# Shaping a minibinder against a Jiella DUF5615 protein

The starting design is a helical minibinder of 85 residues, modelled with its second and third helices against a DUF5615 domain-containing protein from Jiella. All structures and binding effects here are computed, and none has been measured.

Target: MSPHAILDEPVPRDLIAALATFNCVVAPFPNEWKGLRNGDLLARVEAESISVLITCDRNMRFQHTIGTRPFALVVPPDQRLVRLLAICEQISQAIKSAAPGHVVLLNRTGQFDVLAP

Starting binder: NNERDARIILELIERAIRQFEKALKRGNEEAIRIARTLIPILIRIIRAMRSGKKEELRELIEILKRMLKAFEEELEEEEEEEEEQ

Modelled complex:
């Protein structure tokens, strides 16, 4: 059974415990995926039927077409743990509401804009 | 063992309460949101200790230590910046 949501490698794994307090289950970045470039990463997310990738890579949506993919990106503004903890509830809401092809951009206060295909 | 784990948990609770009190006194909304995220984790630690789930307990203790350190460092940096102004 593939996880619904997965963290990109640079996103701190401790965020998983914080998201769980909001009933939001997220898997850590798999060790066997280390070294995948973004194109191969997105292909693997798709191949594993994962619905959401949480990444702070702001360039990913400009370098790759997201709108035609069967999963969403949730993009927090900063990968530092303290900043993610400050908006953790809003990250959980973004994960739960994201639809295929969406890019959900969060700001520092947890407000988010949905960029639909 | 239980006594060592209990002492560590009490220390973590005391540290968390000091940071929560600082955030409330200063009206720091971001710090208050961080504190709200930490409280359920503290509750999970207490429940794991009461139920004897030692592996879960030790994992949560280490996670909380890292979260508190990041929180304490952020508040310390903010205090230094305010004093410089």
């Amino acid at each position: 059974m593939s996880p619904h949501a997965i963290l990109d490698e640079p996103v701190p794994r401790d965020l998983i415990a914080a998201l769980a307090t909001f009933n939001c289950v997220v898997a850590p970045f798999p060790n066997e995926w280390k070294g995948l470039r973004n194109g191969d990463l997105l292909a693997r997310v798709e191949a594993e039927s994962i619905s959401v990738l949480i990444t702070c890579d702001r360039n990913m949506r400009f370098q790759h077409t997201i709108g035609t993919r069967p999963f969403a990106l949730v993009v927090p503004p900063d990968q530092r743990l303290v900043r993610l903890l400050a908006i953790c509830e809003q990250i959980s809401q973004a994960i739960k509401s994201a639809a295929p092809g969406h890019v959900v951009l969060l700001n520092r206060t947890g407000q988010f804009d949905v960029l639909a295909p | 063992n239980n006594e060592r784990d209990a002492r560590i948990i009490l220390e973590l609770i005391e540290r968390a309460i000091r940071q929560f009190e600082k955030a409330l006194k200063r009206g720091n909304e971001e710090a208050i949101r961080i504190a709200r995220t930490l409280i359920p984790i503290l509750i999970r630690i207490i429940r794991a200790m009461r139920s004897g789930k030692k592996e879960e307990l030790r994992e949560l203790i280490e996670i909380l230590k890292r979260m508190l350190k990041a929180f304490e460092e952020e508040l310390e940096e903010e205090e230094e910046e305010e004093e410089e102004q």

Binder helix 2 runs from the target's R83, L85 and A86 across to its A18 and T21. Helix 3 rests on target D14, A17, V82 and L85. Salt bridges join binder E30 to target R83 and R108, binder R66 to target D14, and binder E74 to target R83.

Each round mutates the template, meaning the best binder so far.

## The two contact helices

Round 1. What happens when E30Q, I34F and E74V are made together?

Prediction: the complex is strongly destabilized. No reliable binding mode emerges. The mutations remove the acids paired with target R83 and put a bulky ring where I34 meets target L85 and A86, but their effects cannot be separated.

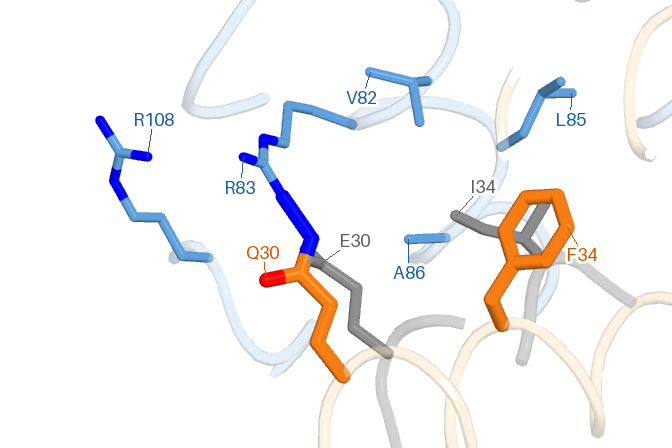
E30Q and I34F near target V82, R83, L85, A86 and R108, with old side chains gray, new ones orange and target residues blue. Here and below, any dashes link polar atoms that lie close in one sampled model; the text counts only contacts that most of the models share.

Round 2. How does helix 2 respond to E30M and T37V?

Prediction: affinity increases. M30 gives up the salt bridges and lies against target V82 and A86. V37 loses threonine's hydrogen bond to the target L85 backbone, but keeps target A18 and adds F22. Binder R36 also pairs with target E89. Nonpolar side chains plausibly suit these greasy patches, and the pair enters the template.

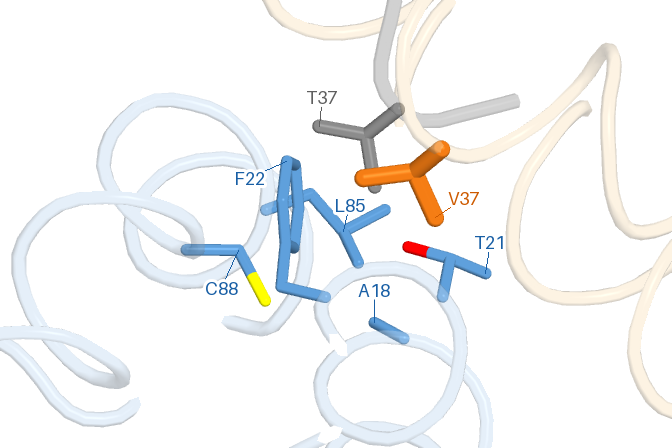
T37V among target A18, T21, F22, L85 and C88.

Round 3. What do E74L and E77A do in helix 3?

Prediction: the pair is neutral. L74 retains contact with target V82 without the bridge to R83, and A77 loses a glancing contact with target R80. Neither charge seems essential here. The template stays.

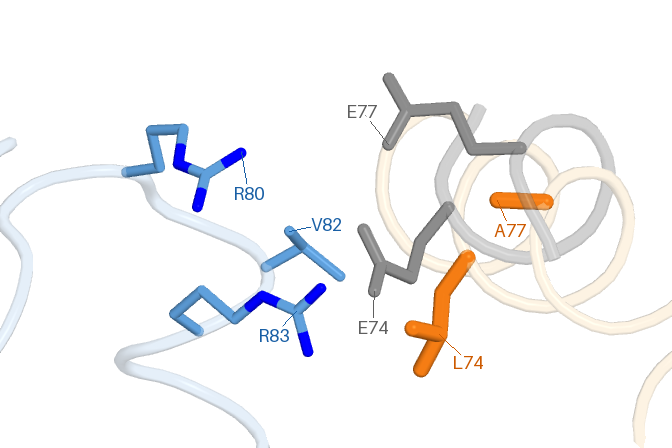
E74L and E77A beside target R80, V82 and R83.

Round 4. Where do V37K, I63H, F71H and E77S take the design?

Prediction: binding is much weaker. The model finds no convincing placement. In the template, V37 meets target A18 and F22, I63 meets target D14 and A17, and F71 grazes target V82. Making all three more polar may spoil the packing, particularly with a charge at 37.

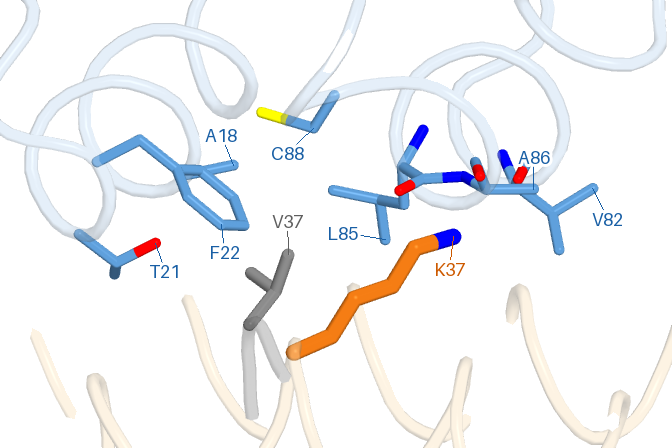
V37K, laid onto the earlier design's pose, near target A18, F22 and L85.

Round 5. What follows from R33P, V37A and E74R?

Prediction: affinity falls sharply. There is no dependable pose to inspect. Proline could distort helix 2 where R33 hydrogen-bonds to the target backbone at A86 and T109. Alanine offers less surface at 37, and R74 puts a positive charge near target R83. Any of these could contribute.

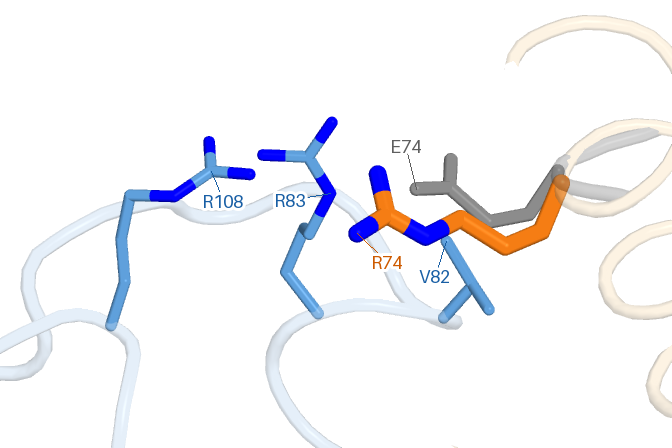
E74R, laid onto the earlier design's pose, near target V82, R83 and R108.

## Around target V82 and D14

Round 6. How does helix 3 take A70L with E77D?

Prediction: the pair is strongly deleterious. L70 touches target L81, as alanine did, while D77 no longer reaches target R80. Binder R66, M67 and E74 lose packing against target D14, A18 and V82, respectively. The larger leucine may wedge the helix away.

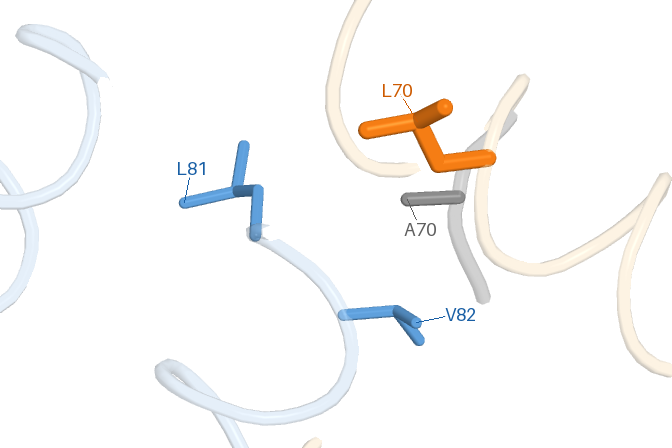
A70L beside target L81 and V82.

Round 7. And E74Y with E77Q?

Prediction: affinity is essentially unchanged. Y74 sits against target V82 without a salt bridge, Q77 makes no lasting contact, and binder V37 slips off target F22. As in round 3, position 74 accepts a sizeable uncharged residue. The template keeps both glutamates.

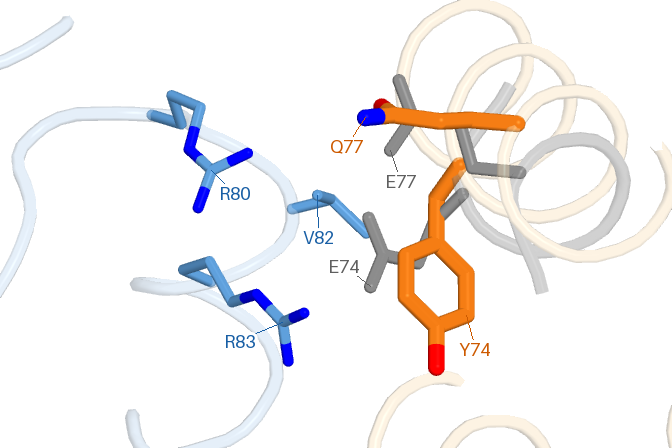
E74Y and E77Q near target R80, V82 and R83.

Round 8. What is the combined effect of L24K, R33M, I34A and I63T?

Prediction: binding is about as strong as before. Position 24, in helix 1, stays clear of the target. M33 keeps target A86 but loses the backbone hydrogen bonds, and T63 keeps target D14 but loses A17. The small A34 adds target V82 to L85 and A86, perhaps by allowing a closer approach. Gains and losses may cancel, and nothing is carried forward.

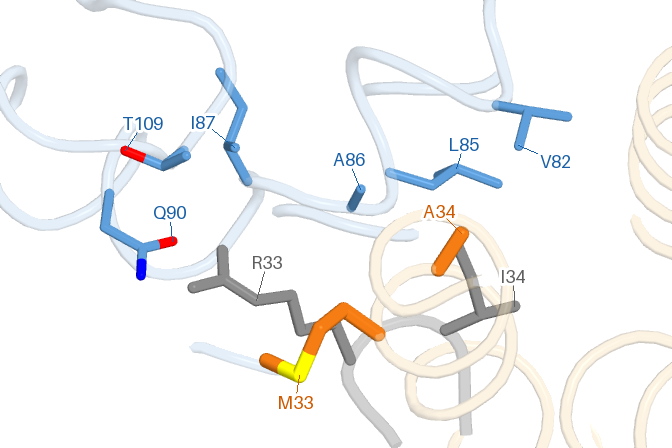
I34A and R33M near target V82, L85, A86 and T109.

Round 9. How do R36K, I63S, R66M and M67I fare?

Prediction: affinity decreases greatly. K36 only brushes target E89, and S63 only skims target D14 and A17. M66 cannot form arginine's salt bridge to target D14, while I67 keeps target L85 but loses D14 and A18. The thinning of contacts around target D14 is a likely cause.

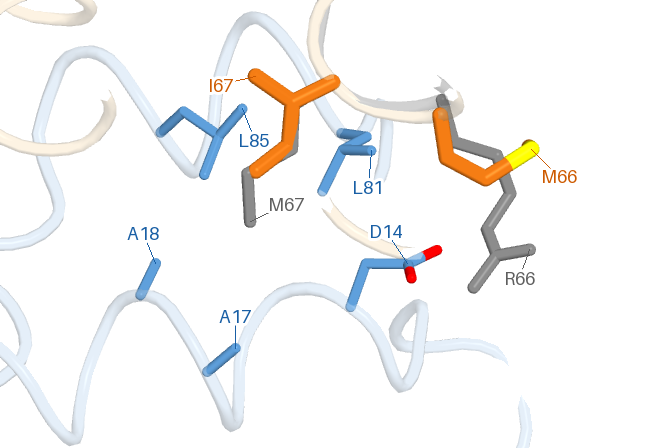
M67I and R66M near target D14, A17, A18, L81 and L85.

## From target F22 to R83

Round 10. What comes of R33K, V37K and A70S?

Prediction: the set strongly destabilizes the complex. No trustworthy arrangement is found. K33 may not reproduce arginine's hydrogen bonds, and S70 brings a hydroxyl next to target L81. As in round 4, K37 places a charge by target A18 and F22, making it a suspect, though it is never tested alone.

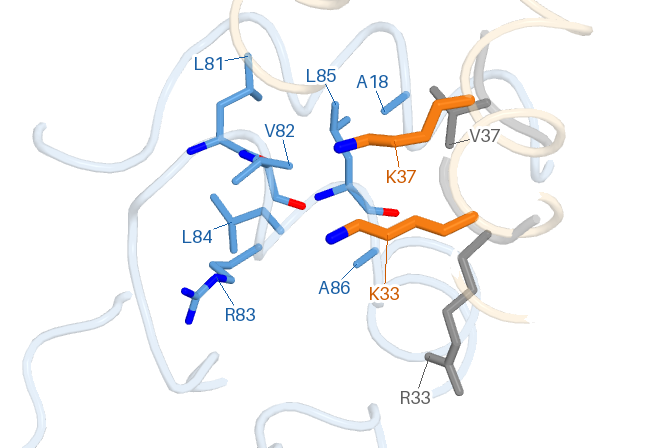
V37K and R33K, laid onto the earlier design's pose, near target A18, L85 and A86.

Round 11. What do R36K, P40R and I41V do along helix 2?

Prediction: affinity rises. P40 simply rested on target T21, whereas R40 hydrogen-bonds to its backbone and lies against both T21 and F22. Replacing proline may also steady the helix. K36 drops the bridge to target E89, V41 grazes target T21 as isoleucine did, and binder R44 gains a hydrogen bond to the target A17 backbone. R40 is the likeliest contributor, but all three join the template together.

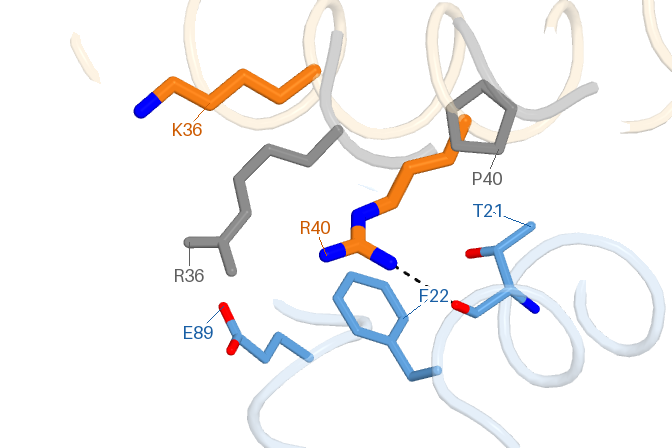
P40R and R36K near target T21, F22 and E89.

Round 12. How does the new template respond to R33Y, I63L, F71P and E74M?

Prediction: binding is far weaker. Y33 loses the hydrogen bond to the target T109 backbone, and L63 shifts from target D14 toward A18. M74 keeps target V82 but has no bridges to R80 and R83. P71 leaves target V82 and may kink helix 3, which would fit binder M67 losing target L85.

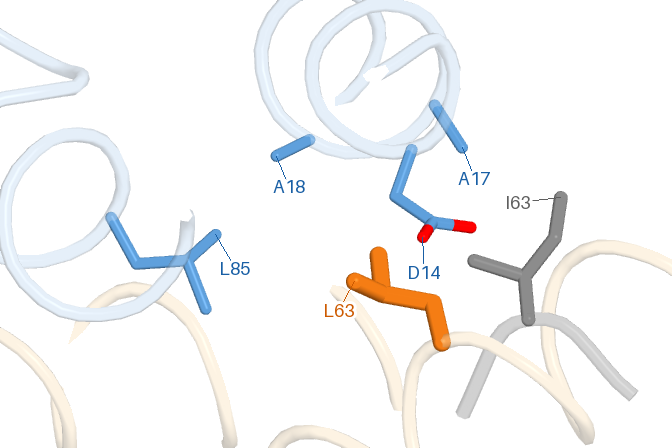
I63L among target D14, A17, A18 and L85.

Round 13. What about M30Y, R66K and A70I?

Prediction: the combination is highly deleterious. Yet Y30 adds a hydrogen bond to target R83, K66 preserves the bridge to target D14, and I70 reaches target L81. Elsewhere, binder I63 loses target D14, and binder E78 replaces E74 as the partner of target R83. Crowding at 70 is possible, but the contacts do not explain so large a drop.

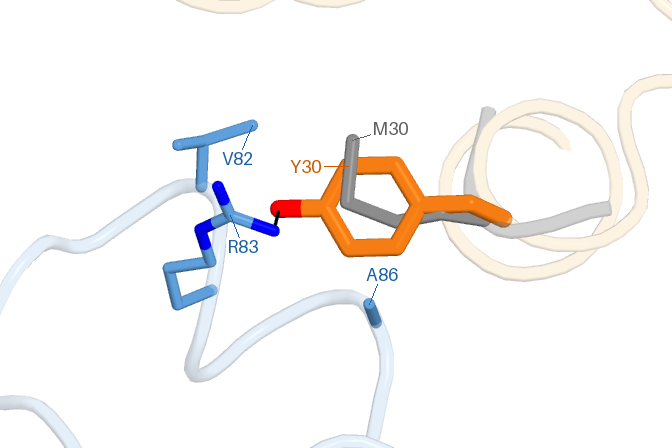
M30Y beside target V82, R83 and A86.

Round 14. What results from R33F, R40K and A70R?

Prediction: affinity drops steeply. The binder has no credible docked position. F33 cannot make arginine's hydrogen bond to target T109, K40 may hold target T21 less well, and R70 puts a long, charged chain close to target V82. Their individual shares are unknown.

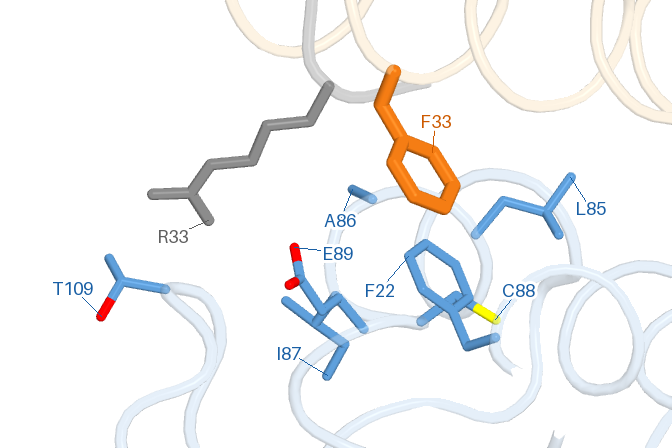
R33F near target L85, A86, E89 and T109.

Round 15. How do R40I, A70L, F71Y and E74D play out?

Prediction: the complex is greatly destabilized. Again the placement is too uncertain to read. The I40 side chain cannot hydrogen-bond to target T21, and the other mutations reshape the surface facing target V82. Enlarging position 70 once more accompanies a large predicted loss.

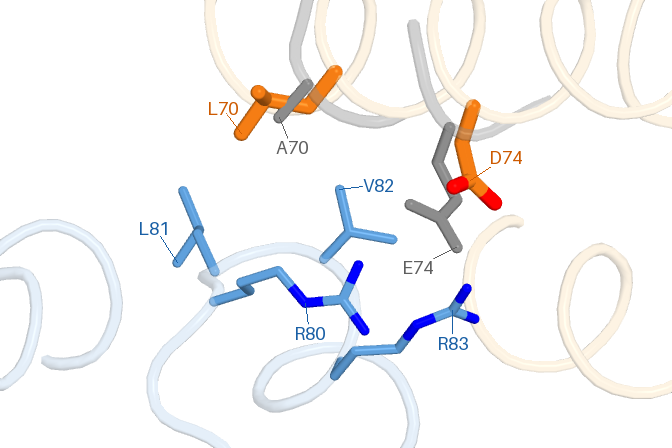
E74D and A70L near target R80, L81, V82 and R83.

## Along target L85 and A86

Round 16. What happens with A31F, I34A, I45T and E84R?

Prediction: the set is beneficial. F31 reaches target V82, which A31 did not. One turn along, A34 gives up target V82 but keeps L85 and A86, possibly making room for the ring. Binder M30 gains target V82, V37 gains target L85, and R33 regains its hydrogen bond to the target A86 backbone, although binder R44 loses its hold. T45 and R84 make no persistent target contact. All four pass into the template.

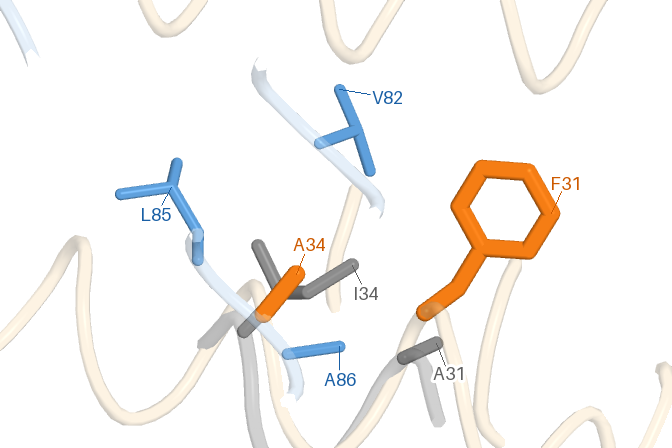
I34A and A31F beside target V82, L85 and A86.

Round 17. What is the effect of V37W with E78M?

Prediction: affinity decreases sharply. W37 keeps valine's contacts with target A18, F22, L85 and C88, adding T21 and a hydrogen bond to the L85 backbone. However, binder R40 loses its hydrogen bonds and packing at target T21, and M78 forfeits the bridge to target R83. Tryptophan seems to win its contacts at a neighbour's expense.

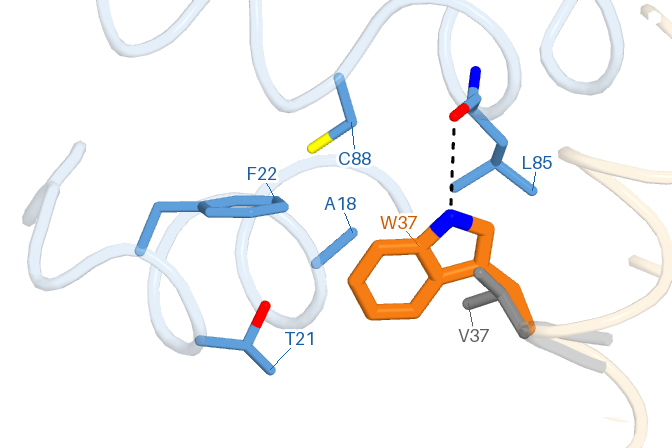
V37W among target A18, T21, F22, L85 and C88, with the old binder laid onto the new pose.

Round 18. What do A34P, R66Q and E74D bring?

Prediction: binding is weaker. P34 adds target V82, but binder M30 and F31 both lose it, perhaps because proline disturbs their helix. Q66 and D74 still touch target D14 and V82, respectively, but the bridges to target D14 and R83 are gone. The template stands.

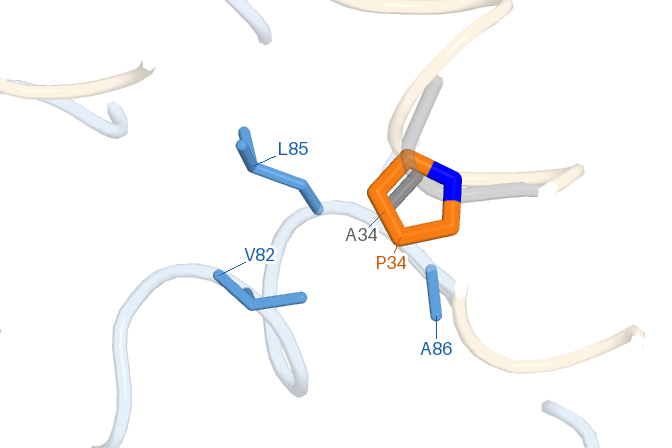
A34P beside target V82, L85 and A86.

## The whole interface

The best design overall comes from round 16. It carries E30M, A31F, I34A, R36K, T37V, P40R, I41V, I45T and E84R. Its interface is modelled with confidence, and its predicted binding is far stronger than that of the start.

Final binder: NNERDARIILELIERAIRQFEKALKRGNEMFIRAAKVLIRVLIRTIRAMRSGKKEELRELIEILKRMLKAFEEELEEEEEEEERQ

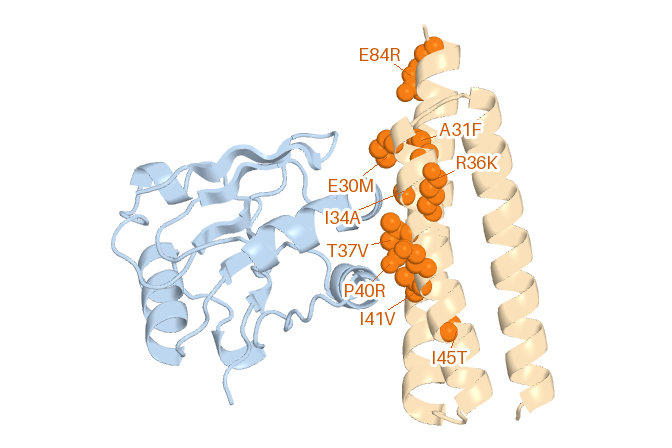
The final complex, with the target pale blue, the binder pale orange and side chains that differ from the start as orange spheres.

What does this target want? Since mutations always come in groups, the answers are inferences.

On helix 2, the predictions favor nonpolar cover for target V82, L85 and A86: methionine at 30 and phenylalanine at 31, with a small alanine at 34. They favor a compact valine at 37, against target A18, F22, L85 and C88, and arginine at 40 to hydrogen-bond with target T21. R33 usefully reaches the target backbone, though methionine is tolerated in one combination.

On helix 3, they favor keeping I63, R66 and M67 around target D14, a small alanine at 70, and F71 against target V82. E74 and E78 pair with target R83, although 74 also accepts leucine or tyrosine.

The predictions argue against lysine, alanine or tryptophan at 37, aromatic rings at 33, bulk at 70, and new prolines in either contact helix. Above all, they disfavor gaining one contact by displacing those around it.